Researcher: A phenylalanine on a lysine-rich helix marks this site on the ribonuclease P protein component from Candidatus Parcubacteria bacterium. The binder is a nanobody, numbered sequentially.

The target is: MEKIKRLQRKDFKEVLEKGKTINTSYLVLKYLKQNLPYFRLGILISKKVSKKATERNKIKRRIREIVRLNLPETSQKMDMVFIVIPGIKNEFSILKEKVLRIFEKLKNAE

The starting nanobody is: DVQLVESGGGSVQAGGSLRLSCAASGKTSIIFAMGWFRQAPGKEREGVAAGYVYGPTTYYADSVKGRFTVSLDNAENTVYLQMNSLKPEDTALYYCAAAGWDFSGDDPGKEIAYWGQGTQVTVSS

This is the structural model for those sequences.
Amino acid sequence: MEKIKRLQRKDFKEVLEKGKTINTSYLVLKYLKQNLPYFRLGILISKKVSKKATERNKIKRRIREIVRLNLPETSQKMDMVFIVIPGIKNEFSILKEKVLRIFEKLKNAE
Amino acid sequence: DVQLVESGGGSVQAGGSLRLSCAASGKTSIIFAMGWFRQAPGKEREGVAAGYVYGPTTYYADSVKGRFTVSLDNAENTVYLQMNSLKPEDTALYYCAAAGWDFSGDDPGKEIAYWGQGTQVTVSS
């Protein structure tokens, strides 16, 4: 059974509107607790981060893989929207550090 | 949808200062950036300054660097433009703009721009 699925397009707005926020430099999480047996993940990247769709898609793929492999253990699953800010470096180790820092903060907020 | 309302324009002598403000209302949760454009008579519209809702990143046109400061108040959904050391060349209609996420189509993460009606800034020599 998959522990994380993609957040559907129709649900992004609710997470942005009602979700809580965790910041790091150049990567932000908005999240909303929900009762599904799995997490749902969305990723938003503006064209100001990179004009190249291939680069934006590579950032998305890397963040998805990092999240999938490092999901926090929480009592309640969440809808998560990561927002990528201009200035972020598309390096796997940097993206991983930022995601893990966000998850540390998320677990401490539980 | 999103509505933008500018204020703070006016007339000032060269070397003076003005502060523009722009409040966003409506579905503001989708906004990720706000900023300012300007258009002088007979010239193309140009970007002046912008800020991001979620981070420290700002943008300034070369012609205004060091003189103009953009800032955002996320709690009030408001962007400000502090304009110092104004020059006659800064005379223009200044537009507030916001960039937001558009979730109405099949492609999540498409961007949409919102525009105010503009506020006139006139700098006399």
């Amino acid at each position: 059974m998959e522990k994380i699925k993609r957040l559907q397009r129709k649900d992004f707005k609710e997470v942005l509107e009602k979700g809580k926020t965790i910041n790091t430099s150049y990567l932000v999480l908005k999240y909303l607790k929900q009762n599904l047996p799995y997490f749902r993940l969305g990723i938003l990247i503006s064209k100001k981060v990179s004009k190249k769709a291939t680069e934006r898609n590579k950032i998305k793929r890397r963040i998805r893989e990092i999240v999938r492999l490092n999901l926090p253990e929480t009592s309640q699953k969440m809808d998560m929207v990561f927002i990528v800010i201009p200035g972020i470096k598309n390096e796997f180790s940097i993206l991983k550090e930022k995601v893990l820092r966000i998850f540390e903060k998320l677990k401490n907020a539980e | 949808d999103v509505q933008l309302v500018e204020s703070g324009g006016g007339s000032v002598q060269a070397g003076g200062s003005l502060r523009l403000s722009c409040a966003a209302s409506g579905k503001t949760s989708i906004i990720f950036a706000m900023g300012w454009f300007r258009q002088a008579p007979g010239k193309e519209r140009e970007g002046v300054a912008a800020g991001y809702v979620y981070g420290p990143t700002t943008y300034y046109a070369d012609s205004v660097k060091g003189r103009f400061t953009v800032s955002l108040d996320n709690a009030e959904n408001t962007v400000y433009l502090q304009m110092n050391s104004l020059k006659p060349e800064d005379t223009a209609l200044y537009y507030c703009a916001a960039a937001g996420w558009d979730f109405s189509g099949d492609d999540p993460g498409k961007e949409i721009a919102y525009w105010g009606q503009g506020t006139q800034v006139t700098v006399s020599s």

Modeller: The structures and effects here are predictions, and real binding may differ. Each variant is compared with the best design so far, the parent sequence.

Researcher: The binder's Ser29 in CDR1 touches target Glu17, and Tyr52 in CDR2 touches target Lys48 and Pro86. Do p.Ser29Tyr and p.Tyr52Trp leave binding intact?

Modeller: Yes, and predicted binding improves, so both enter the parent sequence. Tyr29 covers the target's helical Lys13, Leu16 and Glu17, while Trp52 meets its Ser46, Ile85 and Pro86. Larger rings probably bury more surface, though neither mutation can take sole credit.

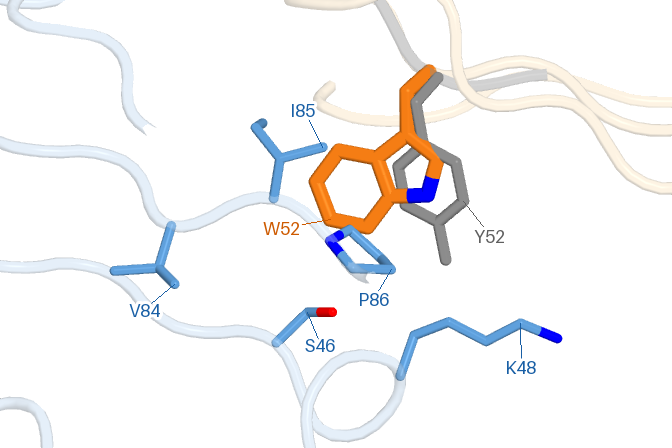
The p.Tyr52Trp site with target Ser46, Lys48, Ile85 and Pro86, showing the old side chain in gray, the new in orange and the target in blue. Throughout, dashed lines are the polar contacts of just the one model drawn; a bond that most other predictions lack is treated as absent in the text.

Researcher: Tyr29 lies along that helix. Would swapping in p.Tyr29Phe improve our hit?

Modeller: No, it is a large predicted setback. Phe29 holds no lasting contact, and the binder's Phe103 and Gly105 lose backbone hydrogen bonds to target Arg9. The hydroxyl may suit this charged surface, although no hydrogen bond from it is apparent.

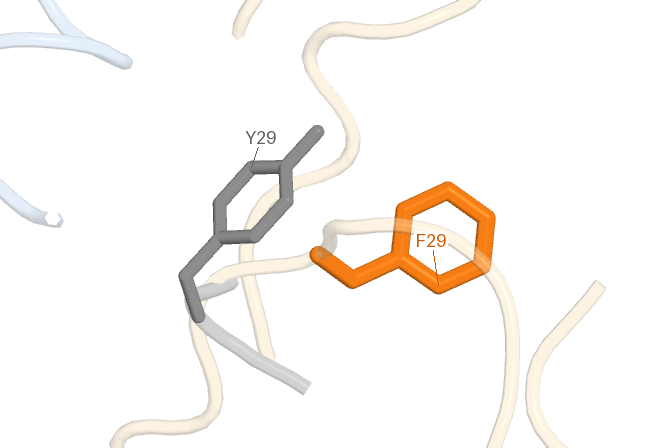
The p.Tyr29Phe site, with the parent laid onto the variant's pose and no target residues drawn.

Researcher: Trp101 in CDR3 rests on target Leu44, Ile45 and Ser46. In the model, does p.Trp101Glu tighten or loosen the complex?

Modeller: It loosens it greatly, leaving no reliable pose. A charged carboxylate is probably a poor cover for this largely nonpolar patch.

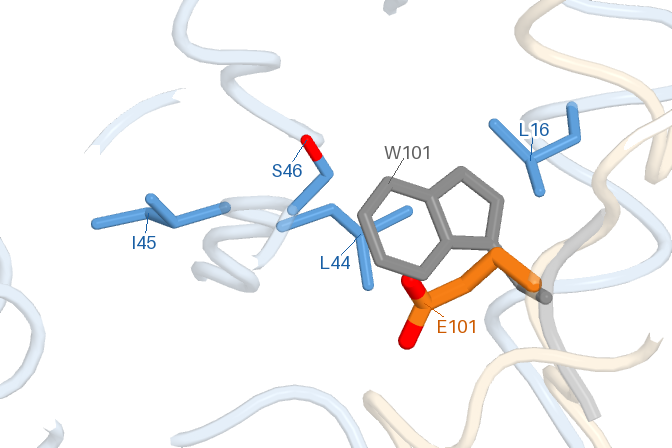
The p.Trp101Glu variant laid onto the parent's pose, with target Leu16, Leu44, Ile45 and Ser46.

Researcher: Trp52 meets target Ser46, Ile85 and Pro86, and Tyr54 meets target Val28, Lys30 and Ile83. Does binding survive p.Trp52Gly with p.Tyr54Asp?

Modeller: No, predicted binding is badly impaired, and the binder's placement becomes uncertain. Stripping both rings from CDR2 probably costs much of its hydrophobic contact.

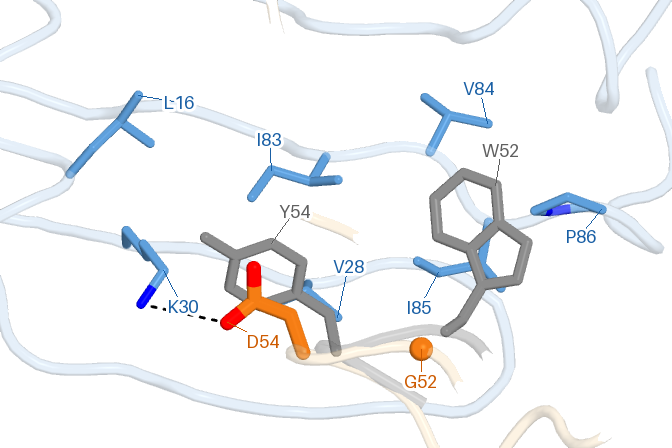
The p.Trp52Gly and p.Tyr54Asp sites with target Val28, Lys30, Ile83, Ile85 and Pro86.

Researcher: Would p.Trp52Val alone, at that same loop contact, give a better hit?

Modeller: No, the prediction is a setback. Val52 only grazes target Ile85 and Pro86, suggesting that hydrophobicity is insufficient without reach.

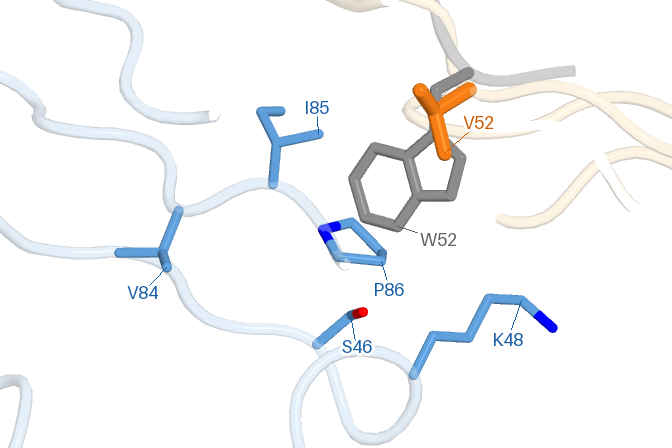
The p.Trp52Val site with target Ser46, Lys48, Ile85 and Pro86.

Researcher: Back at Trp101, over target Leu44 to Ser46, does p.Trp101Asn tighten or loosen the modelled complex?

Modeller: It loosens it sharply, with no dependable pose. Asparagine is neutral, so glutamate's charge is unlikely to be the whole problem. Losing the broad ring fits both results.

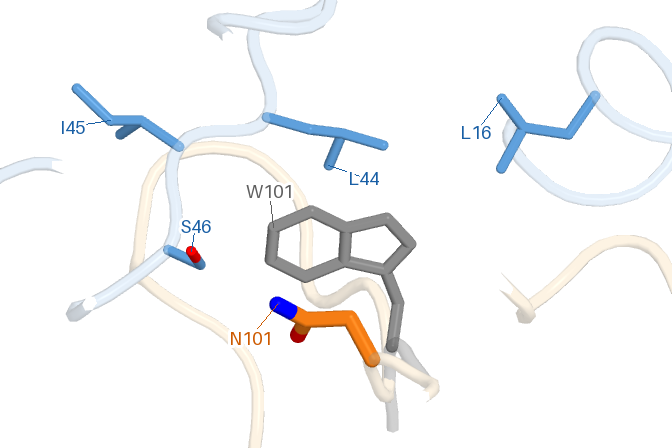
The p.Trp101Asn site with target Leu16, Leu44, Ile45 and Ser46.

Researcher: Tyr29 covers the target helix, and Gly109 in CDR3 brushes target Leu44. Do p.Tyr29Leu and p.Gly109Thr preserve binding?

Modeller: No, expected binding falls steeply. Neither new residue keeps a steady contact, and the pose shifts, with Tyr54 trading target Lys30 and Ile83 for Ile85. Losing the tyrosine may contribute, but the threonine could too.

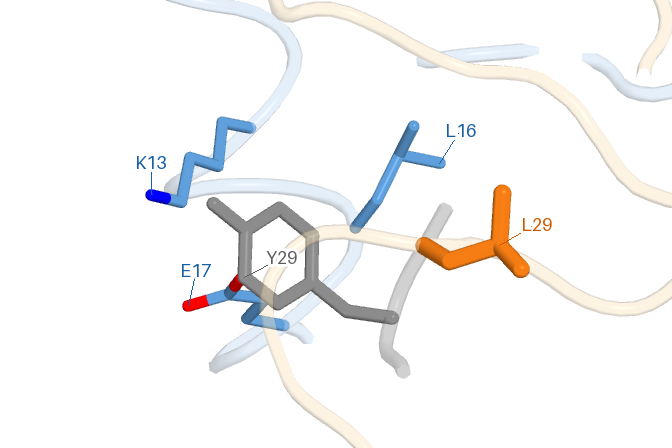
The p.Tyr29Leu site with target Lys13, Leu16 and Glu17.

Researcher: With Tyr29 on the target's helix and Trp52 on its loops, would p.Tyr29Asn plus p.Trp52Gln be an upgrade?

Modeller: No, a major predicted step back. Asn29 retains only target Glu17, and Gln52 only target Pro86. The amides seem too small to replace the rings, and the binder's Lys27 now approaches the like charge of target Lys13.

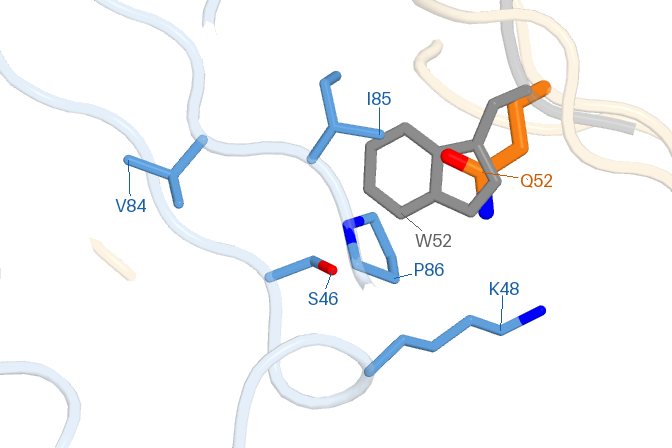
The p.Trp52Gln site with target Ser46, Lys48, Ile85 and Pro86.

Researcher: Phe32 in CDR1 leans on target Ser46. Does p.Phe32Thr make the computed complex tighter or looser?

Modeller: Looser. Thr32 has no stable contact, and Trp52 loses target Ser46 and Ile85. The phenyl ring may therefore help position CDR2.

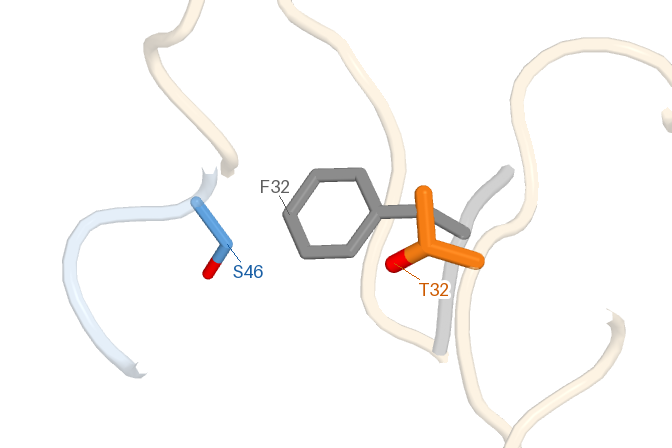
The p.Phe32Thr site with target Ser46.

Researcher: In CDR3, Asp106 skims target Arg9, while Glu111 touches target Ser46 and hydrogen-bonds to the backbone of target Lys47. Do p.Asp106Ser and p.Glu111Gln leave binding intact?

Modeller: No, they impair predicted binding. Ser106 still skims the arginine, and Gln111 keeps the serine contact but loses the hydrogen bond. Removing two acids probably also reduces attraction to this basic surface.

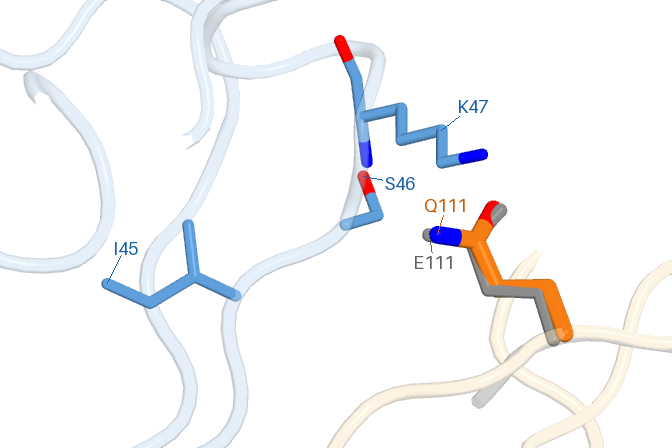
The p.Glu111Gln site with target Ile45, Ser46 and Lys47.

Researcher: Ser104 lightly touches target Arg9, and Glu111 holds that backbone bond. Would p.Ser104Ile with p.Glu111Leu improve our hit?

Modeller: No, the predicted setback is severe, with no trustworthy pose. Leucine's side chain cannot accept a hydrogen bond, which may contribute, though the isoleucine's share is unknown.

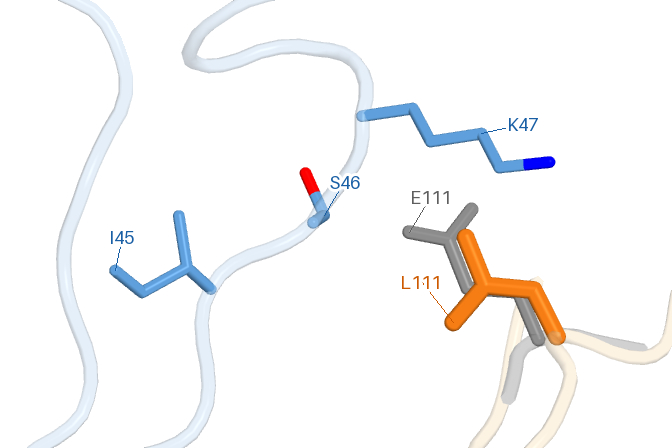
The p.Glu111Leu site, with the variant laid onto the parent's pose beside target Ile45, Ser46 and Lys47.

Researcher: Phe32 touches target Ser46, and Gly105's backbone hydrogen-bonds to target Arg9. Which way do p.Phe32Leu and p.Gly105Leu move the modelled complex?

Modeller: They loosen it greatly. Leu105 keeps the bond, but Leu32, like threonine, makes no lasting contact. That points tentatively to the missing ring, without excluding harm from bulk at 105.

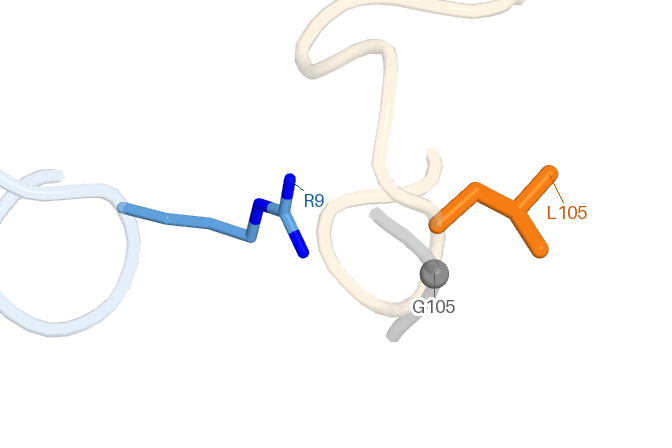
The p.Gly105Leu site with target Arg9.

Researcher: Phe103 in CDR3 touches target Arg9, Phe12, Lys13, Leu16 and Leu44, and its backbone bonds to that arginine. Does p.Phe103Leu preserve binding?

Modeller: Yes, and it improves predicted binding, so it joins the parent sequence. Leu103 touches just target Phe12, Lys13 and Leu16. It may fit the helix more comfortably, but the contacts don't explain the gain.

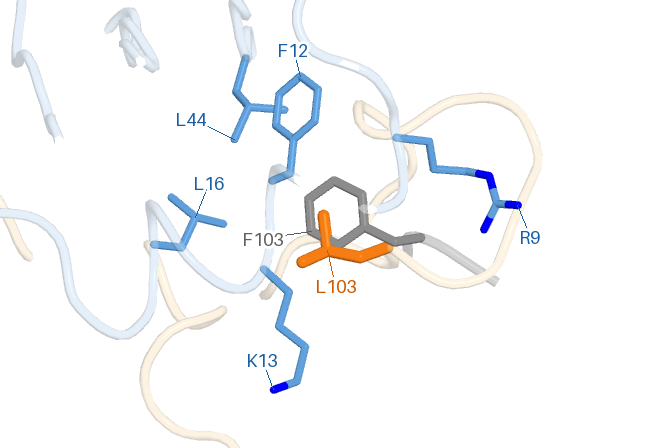
The p.Phe103Leu site with target Arg9, Phe12, Lys13, Leu16 and Leu44.

Researcher: Trp52 now spans target Ser46, Lys48, Ile85 and Pro86, and Gly55 grazes target Ile85. Would p.Trp52Leu with p.Gly55Leu make a better hit?

Modeller: No, a predicted setback. Leu55 reaches target Asn23, Val28 and Ile85, but Leu52 hardly meets the isoleucine, and Thr57 loses its hydrogen bond to the backbone of target Pro86. The added packing apparently cannot compensate.

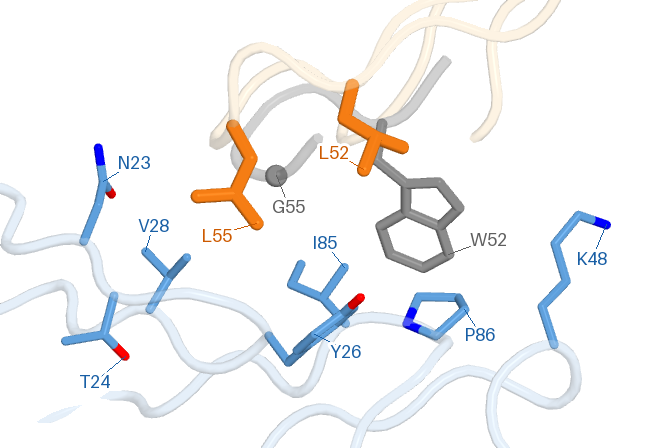
The p.Trp52Leu and p.Gly55Leu sites with target Asn23, Val28, Lys48, Ile85 and Pro86.

Researcher: Thr57 in CDR2 makes that bond, and Trp101 covers target Leu44 to Ser46. Do p.Thr57His and p.Trp101Tyr tighten or loosen the modelled complex?

Modeller: They loosen it, despite new salt bridges elsewhere. His57 exchanges the bond for contact with target Tyr26, and Tyr101 keeps only target Leu44. The smaller ring seems to cover too little, though either mutation could be responsible.

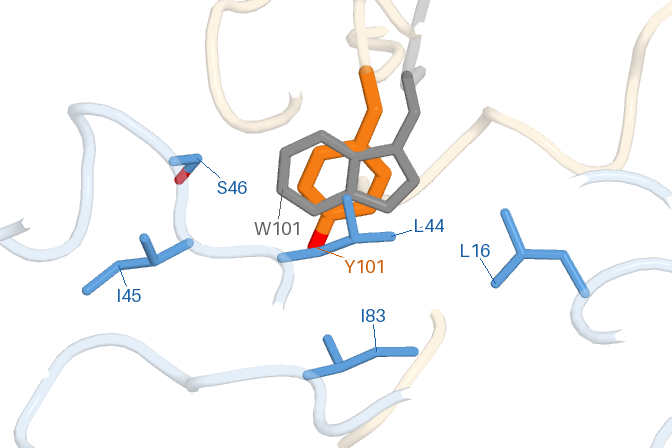
The p.Trp101Tyr site with target Leu16, Leu44, Ile45, Ser46 and Ile83.

Researcher: Gly105 bonds to target Arg9, and Glu111 to target Ser46 and the Lys47 backbone. Does binding survive p.Gly105Asp with p.Glu111Tyr?

Modeller: No, predicted binding suffers heavily. Asp105 merely brushes the arginine, and Tyr111 lies against target Lys48. Asp106 gains a salt bridge to target Arg9, but the lost hydrogen bonds probably matter more.

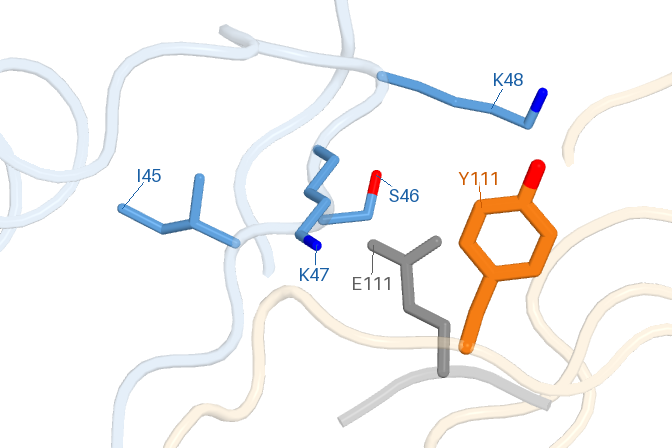
The p.Glu111Tyr site with target Ile45, Ser46, Lys47 and Lys48.

Researcher: Gly105 has that arginine bond, and Gly109 skims target Leu44 and Ile45. Would p.Gly105Ser with p.Gly109Asn improve our hit?

Modeller: Yes, a predicted improvement, and both carry forward. Ser105 keeps the bond, while Asn109 rests on target Leu44 and hydrogen-bonds to the backbone of target Ile43 and Ile45. An amide can both donate and accept, which plausibly suits an exposed strand edge, though its effect is not isolated.

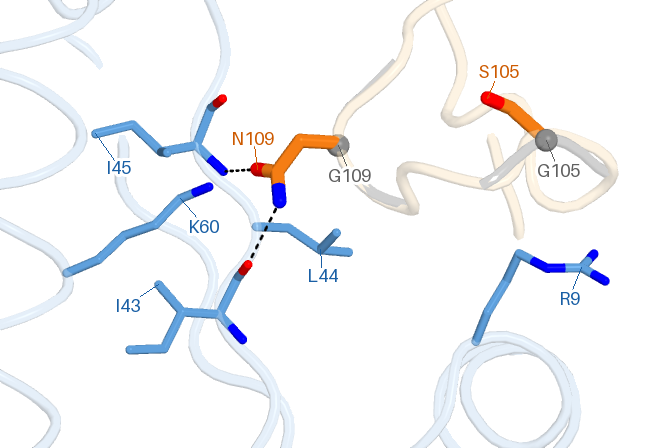
The p.Gly105Ser and p.Gly109Asn sites with target Arg9, Ile43, Leu44, Ile45 and Lys60.

Researcher: Which design is best overall?

Modeller: That last variant, which combines p.Ser29Tyr, p.Tyr52Trp, p.Phe103Leu, p.Gly105Ser and p.Gly109Asn. Its predicted binding is far better than the starting design's, and its interface is modelled with confidence.

Its sequence is: DVQLVESGGGSVQAGGSLRLSCAASGKTYIIFAMGWFRQAPGKEREGVAAGWVYGPTTYYADSVKGRFTVSLDNAENTVYLQMNSLKPEDTALYYCAAAGWDLSSDDPNKEIAYWGQGTQVTVSS

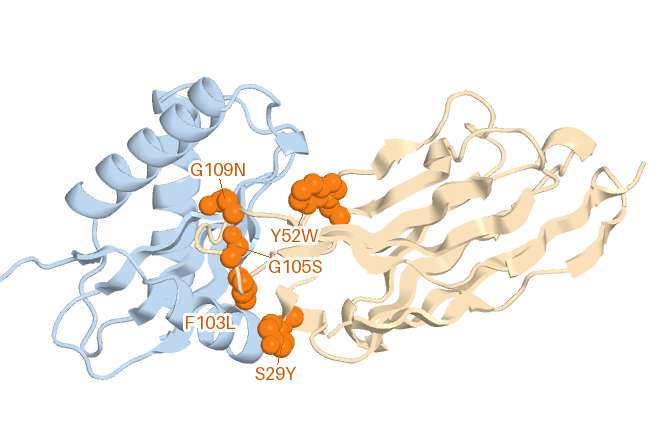
The final complex, with the target pale blue, the binder pale orange and the changed side chains as orange spheres.

Researcher: What does this target want from a binder?

Modeller: The predictions favor broad rings at binder positions 52 and 101: tryptophans over the target's Ile85 and Pro86 and its Leu44 to Ser46 stretch. They also favor Tyr29 and Leu103 against the target helix, and Phe32 beside target Ser46. Tyr54 covers target Val28 and Ile83, though it is never changed alone.

Around these, the favored design makes hydrogen bonds to the target backbone through Thr57, Asn109 and Glu111, and keeps a small residue at 105 near target Arg9. The predictions argue against shrinking the rings at 29, 32, 52 and 101, dropping Tyr29's hydroxyl, or giving up Glu111's hydrogen bonds for extra packing or salt bridges elsewhere.